A tyrosine on a strand at one side of the site makes the best landmark on this target, a bacteriophage protein from Alcaligenaceae, or possibly one domain of it. Beside it lies a largely nonpolar, helical surface edged with charged residues. The binder is a 74-residue miniprotein with three helices. Every structure here is computed, and every statement about binding comes from a prediction of the interface, not a measurement.

Target sequence: MSNPFRQARREKRRNKPYRPRAVHTPMLVATDLVLRPLEQIIDQLERDGTVTTDAKGYAVFQAGDGQWYPSDEAIEGVIWHFEMFCTRHGRELPLDGLRELHIALHYIKPVMESTVVKLKDAMPVLRRAMAMADPDDQLDLLQQTRIKAEMEARA

Starting binder: QSFRDFIRRLLKAFLSMIERGKSFGGFIFWFFLYIMALVRIYLDDDDDDDDDDEIERLAERVHERFLEALRRRR

Backbone model:
């Protein structure tokens, strides 16, 4: 498989004009790149009432590397992240729509219109929460979350 | 000090976890994608080639090993 990072970087260098150093906001841009597929799933649900599925009926999404990933498990990961975020910062965030979506996709059930409404209302709040977070704190949360996932993974 | 150093440490830790892990919970998928996004952002904004080759090679290895592990569970 070709290396998407090397190819993209090579193309950028070849075509790069001189420009001022851009404002570096890695957490904000990373949040956009990671949440965008979820928002595309929500938009498809609103438009068509369905999601993209594999041959067995399980929801999948295509990431920027061209690979297909299980939507069910990725959404579960988003929920865990924000739950840890909420606990760490003593906040409440609107996660009910994501939990409903996860359950629906996990059991291959229809997604209710009320769930889509909750999701559309929640996503701007979730984006803002991640965008406003202290970058060093978010990096530490990522490490703690990784450690938790490793401890809970089956040997 | 630097975001580069953080990315390098995070990639090494993740690679070690992938090489030792046998299954992936949903938590790992989201964090894998998030880390790859951070690497892409960092590499796209940096033109210093020699030192960035380490980050790029490490990210390639993480990406390849994660995809290999994903295929095996299916």
């Amino acid at each position: 498989m070709s290396n998407p990072f090397r190819q993209a970087r090579r193309e950028k260098r070849r075509n790069k004009p001189y420009r001022p150093r851009a404002v570096h906001t890695p957490m904000l841009v990373a949040t956009d790149l990671v949440l965008r597929p979820l928002e595309q799933i929500i938009d498809q649900l609103e438009r068509d009432g369905t999601v993209t599925t594999d041959a067995k009926g399980y929801a999948v999404f295509q990431a920027g590397d061209g690979q297909w990933y299980p939507s069910d498990e990725a959404i579960e990961g988003v929920i865990w992240h924000f739950e840890m975020f909420c606990t760490r910062h003593g906040r409440e965030l609107p996660l009910d729509g994501l939990r409903e979506l996860h359950i629906a996709l996990h059991y291959i059930k229809p997604v209710m219109e009320s769930t889509v409404v909750k999701l559309k209302d929640a996503m701007p709040v979730l984006r803002r929460a991640m965008a406003m977070a202290d970058p060093d704190d978010q990096l530490d949360l990522l490490q703690q979350t990784r450690i938790k996932a490793e401890m809970e993974a089956r040997a | 000090q630097s975001f580069r150093d953080f990315i390098r440490r995070l990639l090494k830790a993740f690679l070690s976890m992938i090489e030792r892990g046998k299954s992936f919970g949903g938590f790992i998928f989201w964090f894998f994608l998030y880390i790859m996004a951070l690497v892409r952002i960092y590499l796209d904004d940096d033109d210093d080639d020699d030192d960035d080759d380490e980050i790029e090679r490490l990210a390639e290895r993480v990406h390849e090993r994660f995809l290999e592990a994903l295929r095996r569970r299916r």

The landmark is target Tyr69, which the binder's second and third helices both contact. The second helix also lays Trp30 and Tyr34 against the target's helices, while the first reaches target Leu139 and Arg146. Each candidate is made from the running best, initially this starting design, and compared with it. Swaps always refer to binder residues.

The first candidate changes His63 to Phe in the third helix, where the histidine hydrogen-bonds to target Asp65. The modelled interaction gets weaker, and the binder can no longer be placed with confidence. A phenyl ring has no hydrogen-bond donor to offer a carboxylate, which probably accounts for the loss.

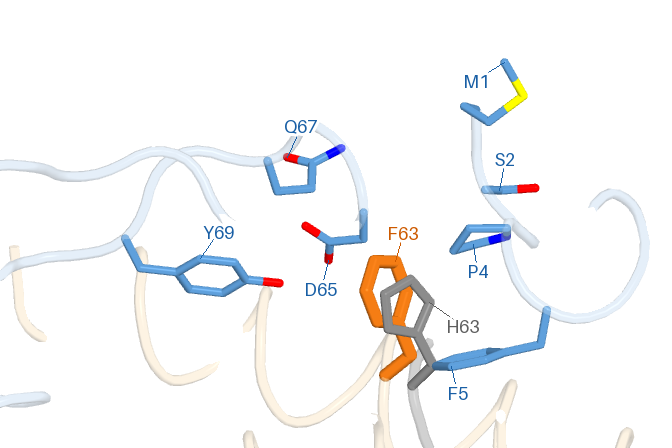
His63 to Phe near target Asp65, Gln67 and Tyr69, with the old side chain gray, the new one orange and target residues blue. Only one of the repeated predictions is pictured each time, with dashes for its possible hydrogen bonds; the discussion ignores those that don't recur across predictions.

One turn earlier, Ala59 rests against target Phe5, and the next swap is Ala59 to Leu. This weakens the modelled interaction. The leucine makes no consistent contact with the target, so a larger nonpolar side chain does not automatically pack better; perhaps only a methyl group fits here.

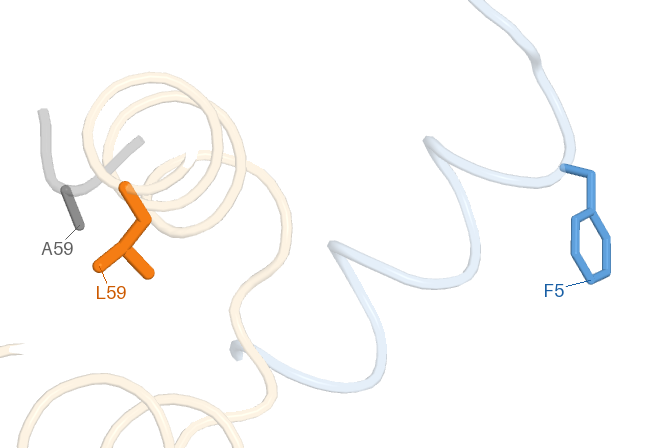
Ala59 to Leu beside target Phe5.

Leu38 to His alters a second-helix residue that lies against target Ala30. The modelled interaction becomes much weaker, with no reliable binding pose. An alanine offers histidine's polar ring nothing to hydrogen-bond with through its side chain, so this spot likely needs a hydrocarbon.

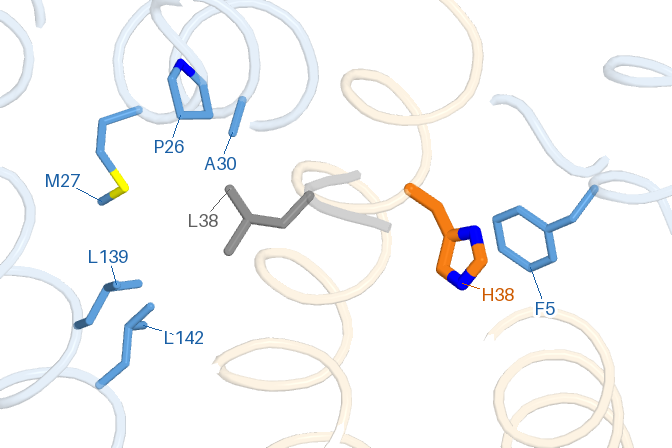
Leu38 to His, laid onto the earlier design's pose, near target Pro26, Met27 and Ala30.

Two second-helix swaps come together next, Tyr34 to Arg and Ala37 to Glu. The tyrosine covers target Met27, Ala30, Val34, Met130 and Leu142, and the alanine meets target Ala30 and Leu33. A far weaker modelled interaction results, and the binder's position becomes uncertain. Burying charges against nonpolar residues costs them their surrounding water, a plausible explanation, though either swap could be responsible.

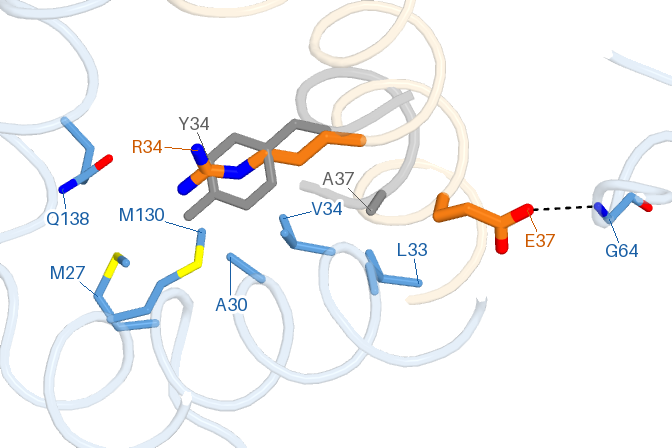
Tyr34 to Arg and Ala37 to Glu, with target Met27, Ala30, Leu33, Val34 and Met130.

Ala37 to Glu appears again, now with Phe29 to Tyr. The phenylalanine sits against target Tyr69, Pro70, Glu73 and Ala74. Here too the modelled interaction is much weaker and no dependable pose emerges. Suspicion falls on the glutamate common to both candidates, but it is never tested alone, and tyrosine's added hydroxyl may also matter.

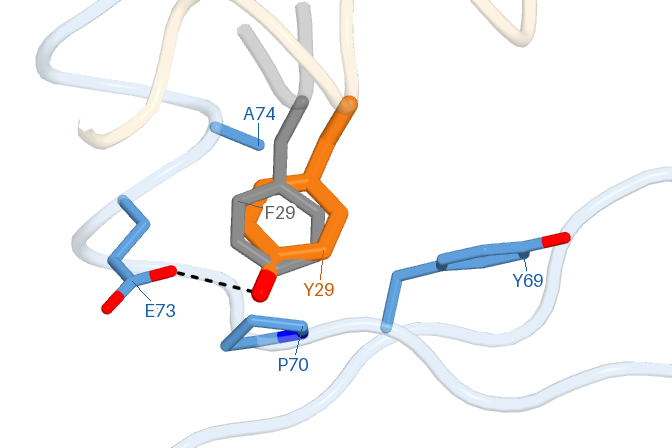
Phe29 to Tyr among target Tyr69, Pro70, Glu73 and Ala74.

In the acidic loop after the second helix, Asp47 only grazes target Lys16. With Asp47 to Pro, the modelled interaction stays about the same, and the running best is retained. The proline has no lasting target contact, and binder Met17 loses its packing on target Arg146. This loop position seems to contribute little.

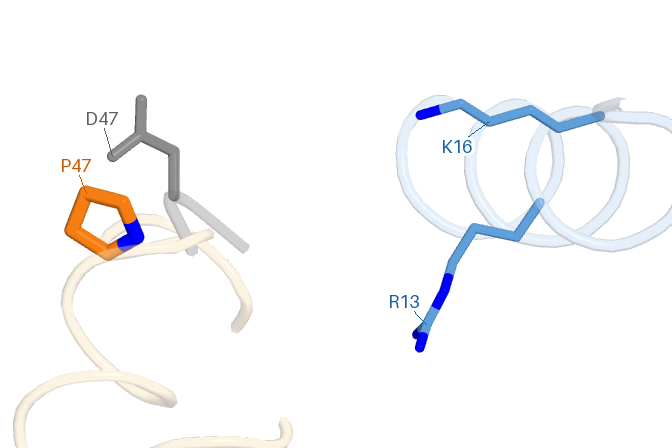
Asp47 to Pro near target Arg13 and Lys16.

The following candidate pairs Phe3 to Tyr with Asp53 to Asn. Phe3, in the first helix, rests on target Pro26, while Asp53, in the third, just brushes target Arg9. Together they make the modelled interaction weaker. Neither new residue holds a contact, and binder Glu56 loses its salt bridge to target Arg9. Lost proline packing or reduced charge attraction could each explain this.

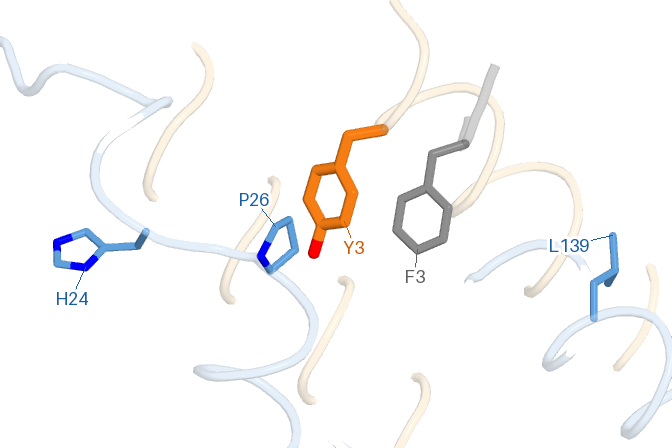
Phe3 to Tyr near target His24, Pro26 and Leu139.

Phe24 to Ile, at a loop position in marginal contact with target Glu73, is combined with His63 to Phe at the Asp65 hydrogen bond. The modelled interaction weakens, leaving the pose in doubt. Since His63 to Phe does this alone, we learn little about the isoleucine.

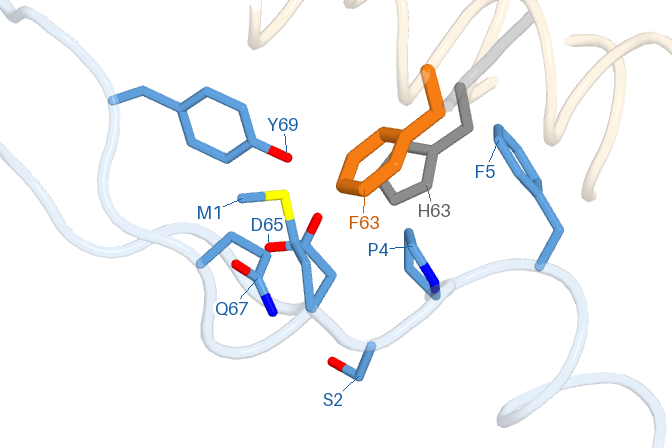
His63 to Phe with target Asp65, Gln67 and Tyr69.

Next come Lys22 to His, in the loop touching target Ala155, and Phe32 to Gln, on the second helix against target Tyr69. The result is a weaker modelled interaction without a trustworthy pose. Trading an aromatic partner of the tyrosine for a polar amide may be the cause, but the loop swap cannot be excluded.

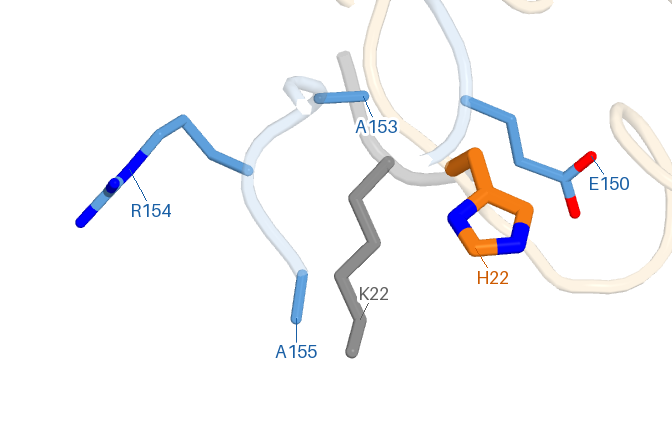
Lys22 to His, laid onto the earlier design's pose, near target Glu150, Ala153 and Ala155.

Phe14 to Tyr and Phe66 to Trp both enlarge aromatic rings. Phe14, in the first helix, has no regular target partner, whereas Phe66, in the third, leans on target Tyr69. The modelled interaction weakens sharply, and the binder finds no convincing placement. The indole might crowd Tyr69, or the hydroxyl might disturb the binder's own packing; the contacts cannot decide.

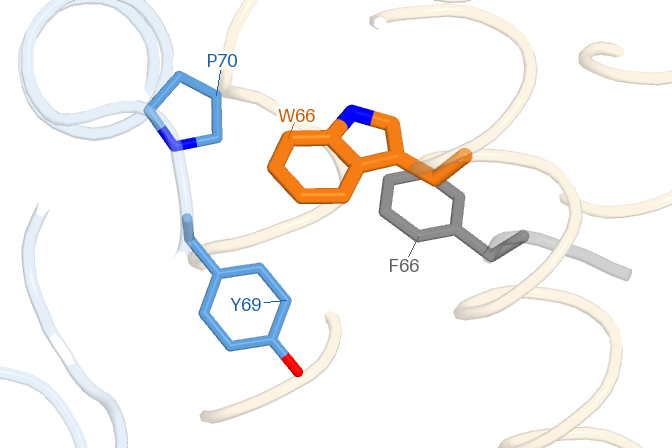
Phe66 to Trp beside target Tyr69 and Pro70.

Gly26 to His adds a side chain where the second helix skims target Glu73, Ala74, Glu76 and Gly77. It comes with Phe32 to Met, at the ring touching target Tyr69. This pair gives a weaker modelled interaction and an unsettled pose. Glycine may permit a close approach that histidine blocks, although an aromatic contact with Tyr69 is removed as well.

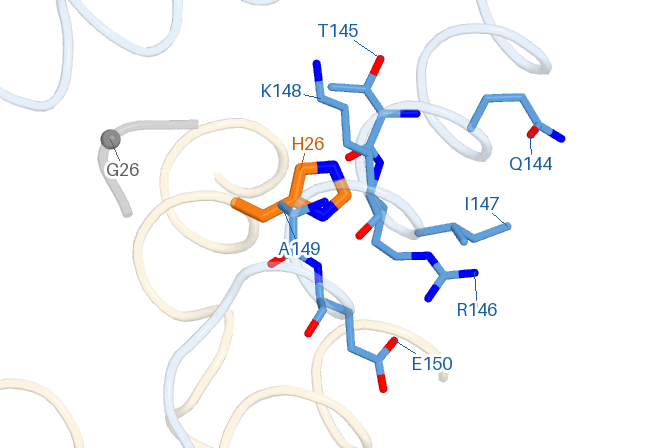
Gly26 to His, laid onto the earlier design's pose, near target Thr145, Arg146 and Ala149.

Leu10 to Phe changes a first-helix residue with no persistent target contact, and Leu67 to Gln changes a third-helix residue lying on target Gln67 and Tyr69. The modelled interaction gets stronger, and this candidate becomes the running best. Phe10 reaches target Gln138, Leu139 and Leu142, while the binder's new glutamine both packs against Tyr69 and hydrogen-bonds to it. Binder Phe14 now meets target Leu142, and binder Phe31 meets target Leu141. The larger ring probably fills a gap and the amide suits a polar aromatic partner, but their contributions cannot be separated.

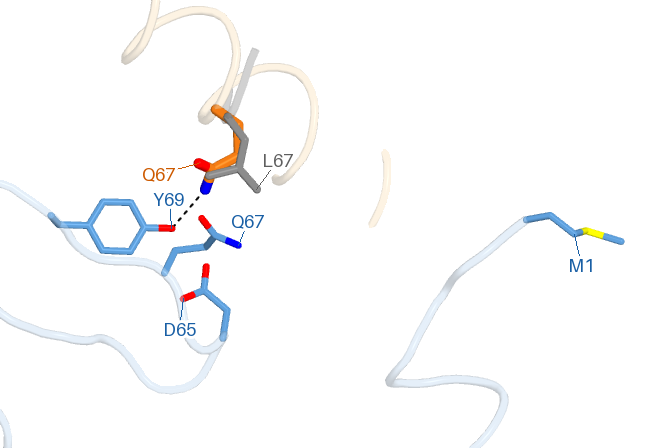
Leu67 to Gln with target Asp65, Gln67 and Tyr69.

With both swaps in place, Arg73 to Val alters the end of the third helix, where the arginine forms a salt bridge with target Glu73. The modelled interaction comes out weaker. Valine makes no stable contact, and the recently gained packing on target Gln138 by Phe10, Leu142 by Phe14 and Leu141 by Phe31 disappears. The salt bridge may therefore help seat the whole binder.

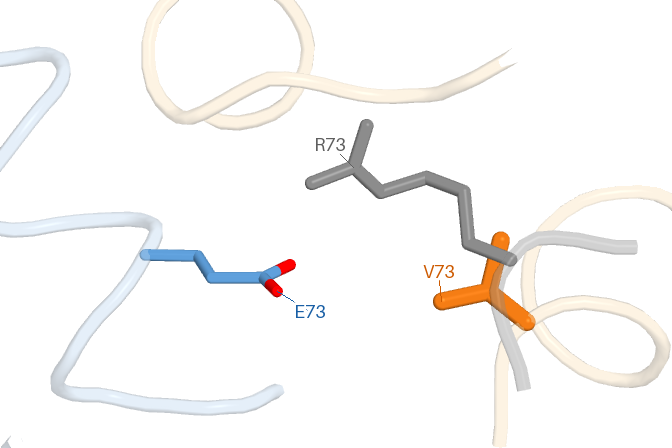
Arg73 to Val opposite target Glu73.

Glu56 to Phe and Glu60 to Asp both fall in the third helix. In the running best, Glu56 pairs with target Arg6 and Glu60 touches target Asn3. The swaps weaken the modelled interaction. Yet Phe56 packs on target Phe5 and Arg9, Asp60 hydrogen-bonds to Asn3 and takes over the Arg6 salt bridge, and backbone hydrogen bonds appear nearby. Binder Arg9 does lose its salt bridge to target Asp136, but the contacts give no clear explanation.

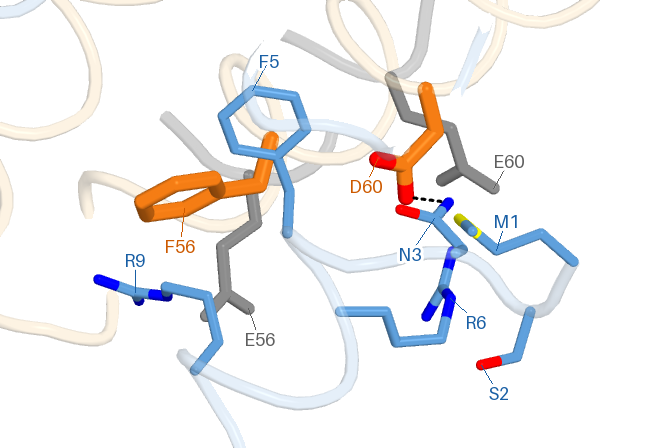
Glu56 to Phe and Glu60 to Asp near target Asn3, Phe5, Arg6 and Arg9.

Another candidate combines Leu43 to Val with Glu60 to Trp. Leu43, late in the second helix, packs on target Phe5 and Arg9, with a backbone hydrogen bond to the latter; Glu60 touches target Asn3. The modelled interaction is far weaker, and no pose is credible. Valine is shorter and less suited to helices, while tryptophan puts bulk where an acid faced the target's basic N-terminal stretch. Either could be at fault.

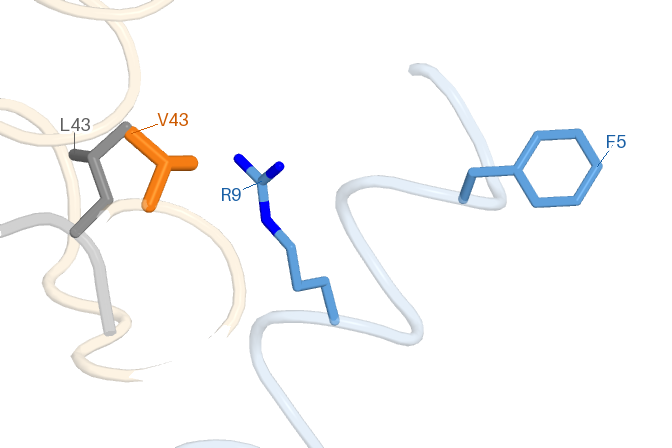
Leu43 to Val beside target Phe5 and Arg9.

Arg20 to Asp reverses a charge in the first helix. This arginine paired with target Glu150 in the starting design, but in the running best it lies near the like-charged target Arg146. The modelled interaction strengthens, so the swap is carried forward. Asp20 has no firm partner in this model, which suggests that relief of repulsion is the benefit. Elsewhere, binder Leu38 gains target Pro26 and binder Leu70 gains target Pro70, while the salt bridge from binder Arg9 to target Asp136 is lost.

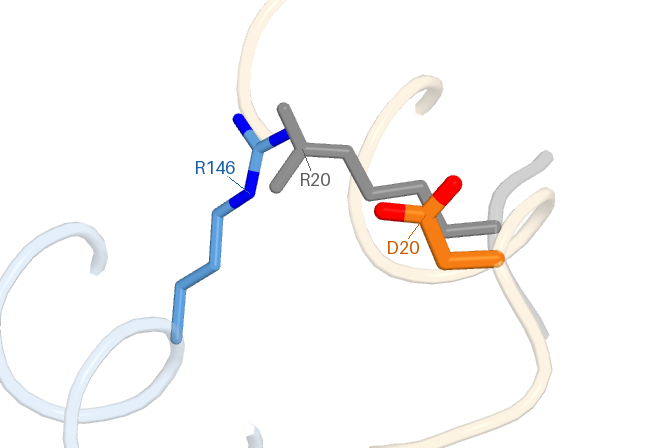
Arg20 to Asp near target Arg146.

On this background, Phe3 to Leu changes the ring on target Pro26, and His63 to Phe again replaces the partner of target Asp65. The outcome is a weaker modelled interaction. Leu3 touches target Val23 and Pro26, and Phe63 settles against target Gln67. New packing apparently fails to replace the hydrogen bond, in keeping with the earlier Phe63 candidates, though the leucine may contribute.

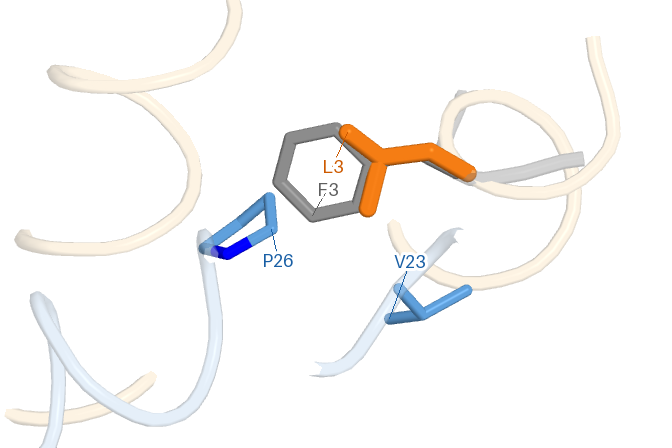
Phe3 to Leu beside target Val23 and Pro26.

Asp20 to Glu lengthens an acid that has no fixed partner, and Ile41 to Gln changes a second-helix residue nestled among target Pro26, Val29, Ala30 and Leu33. The modelled interaction gets much weaker, and confidence in the pose is lost. A polar amide in that greasy patch is the likelier cause, though the swaps are not tested separately.

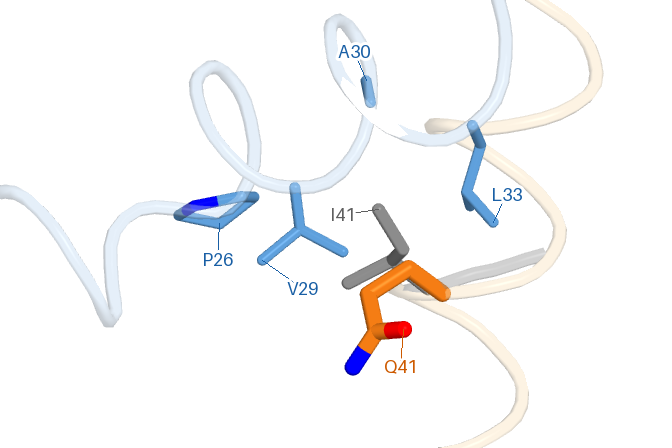
Ile41 to Gln, laid onto the earlier design's pose, among target Pro26, Val29, Ala30 and Leu33.

Phe27 to Lys replaces a second-helix ring lying on target Trp80 and Thr145, and Asp46 to Ser changes a loop residue without a regular target contact. The modelled interaction gets much stronger, making this the running best. Lys27 keeps the Trp80 contact, Ser46 remains unengaged, and binder Phe31 gains target His81. Lysine can lay its hydrocarbon stem along an indole while keeping its charge in water, which may let the helix sit better. The serine could also contribute, and the contacts do not fully explain so large a gain.

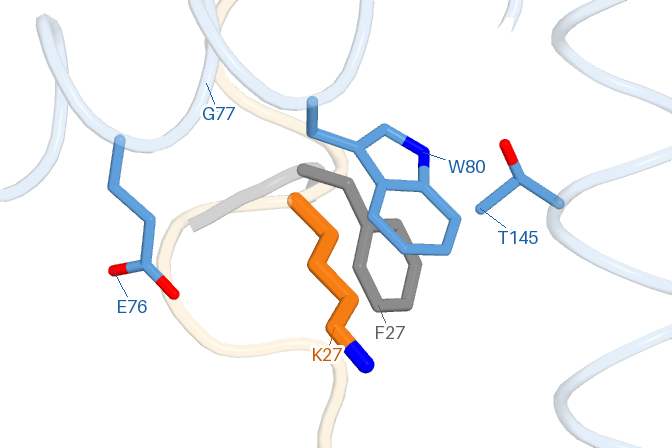
Phe27 to Lys near target Glu76, Gly77, Trp80 and Thr145.

That candidate is the best overall, carrying Leu10 to Phe, Arg20 to Asp, Phe27 to Lys, Asp46 to Ser and Leu67 to Gln. Its modelled interaction is much stronger than the starting design's, and its interface is predicted with confidence. In this model Asp20 forms a salt bridge with target Arg146, though it also lies close to target Glu150.

Final binder: QSFRDFIRRFLKAFLSMIEDGKSFGGKIFWFFLYIMALVRIYLDDSDDDDDDDEIERLAERVHERFQEALRRRR

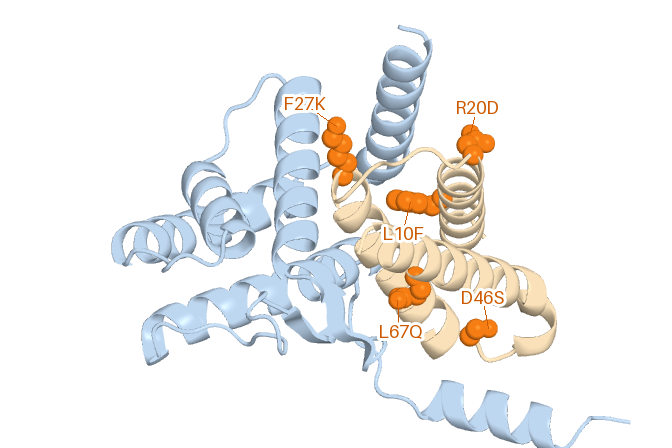
The final complex, with the target pale blue, the binder pale orange and the side chains that differ from the start as orange spheres.

The predictions favor a binder whose second helix lays nonpolar side chains across the target's helices. Binder Trp30, never swapped, sits among target Val34, Val78, His81 and Met130, with Tyr34 alongside. Small Ala37 and aliphatic Leu38 and Ile41 cover the patch around target Ala30, and Phe10, Phe14 and Phe31 gather on target Leu142. Around target Tyr69, the favored arrangement is phenylalanine at binder positions 29, 32 and 66, with a hydrogen-bonding glutamine at 67.

At the edges, the predictions favor matched polar partners: binder His63 for target Asp65, binder Arg73 for target Glu73, and aspartate over arginine at position 20 near target Arg146. Lysine at 27, against target Trp80, is supported only together with Ser46. The changes to avoid, some inferred from paired swaps, are polar or charged groups facing the Ala30 patch, extra bulk at binder positions 26, 59 and 66, and nonpolar replacements for His63 or Arg73.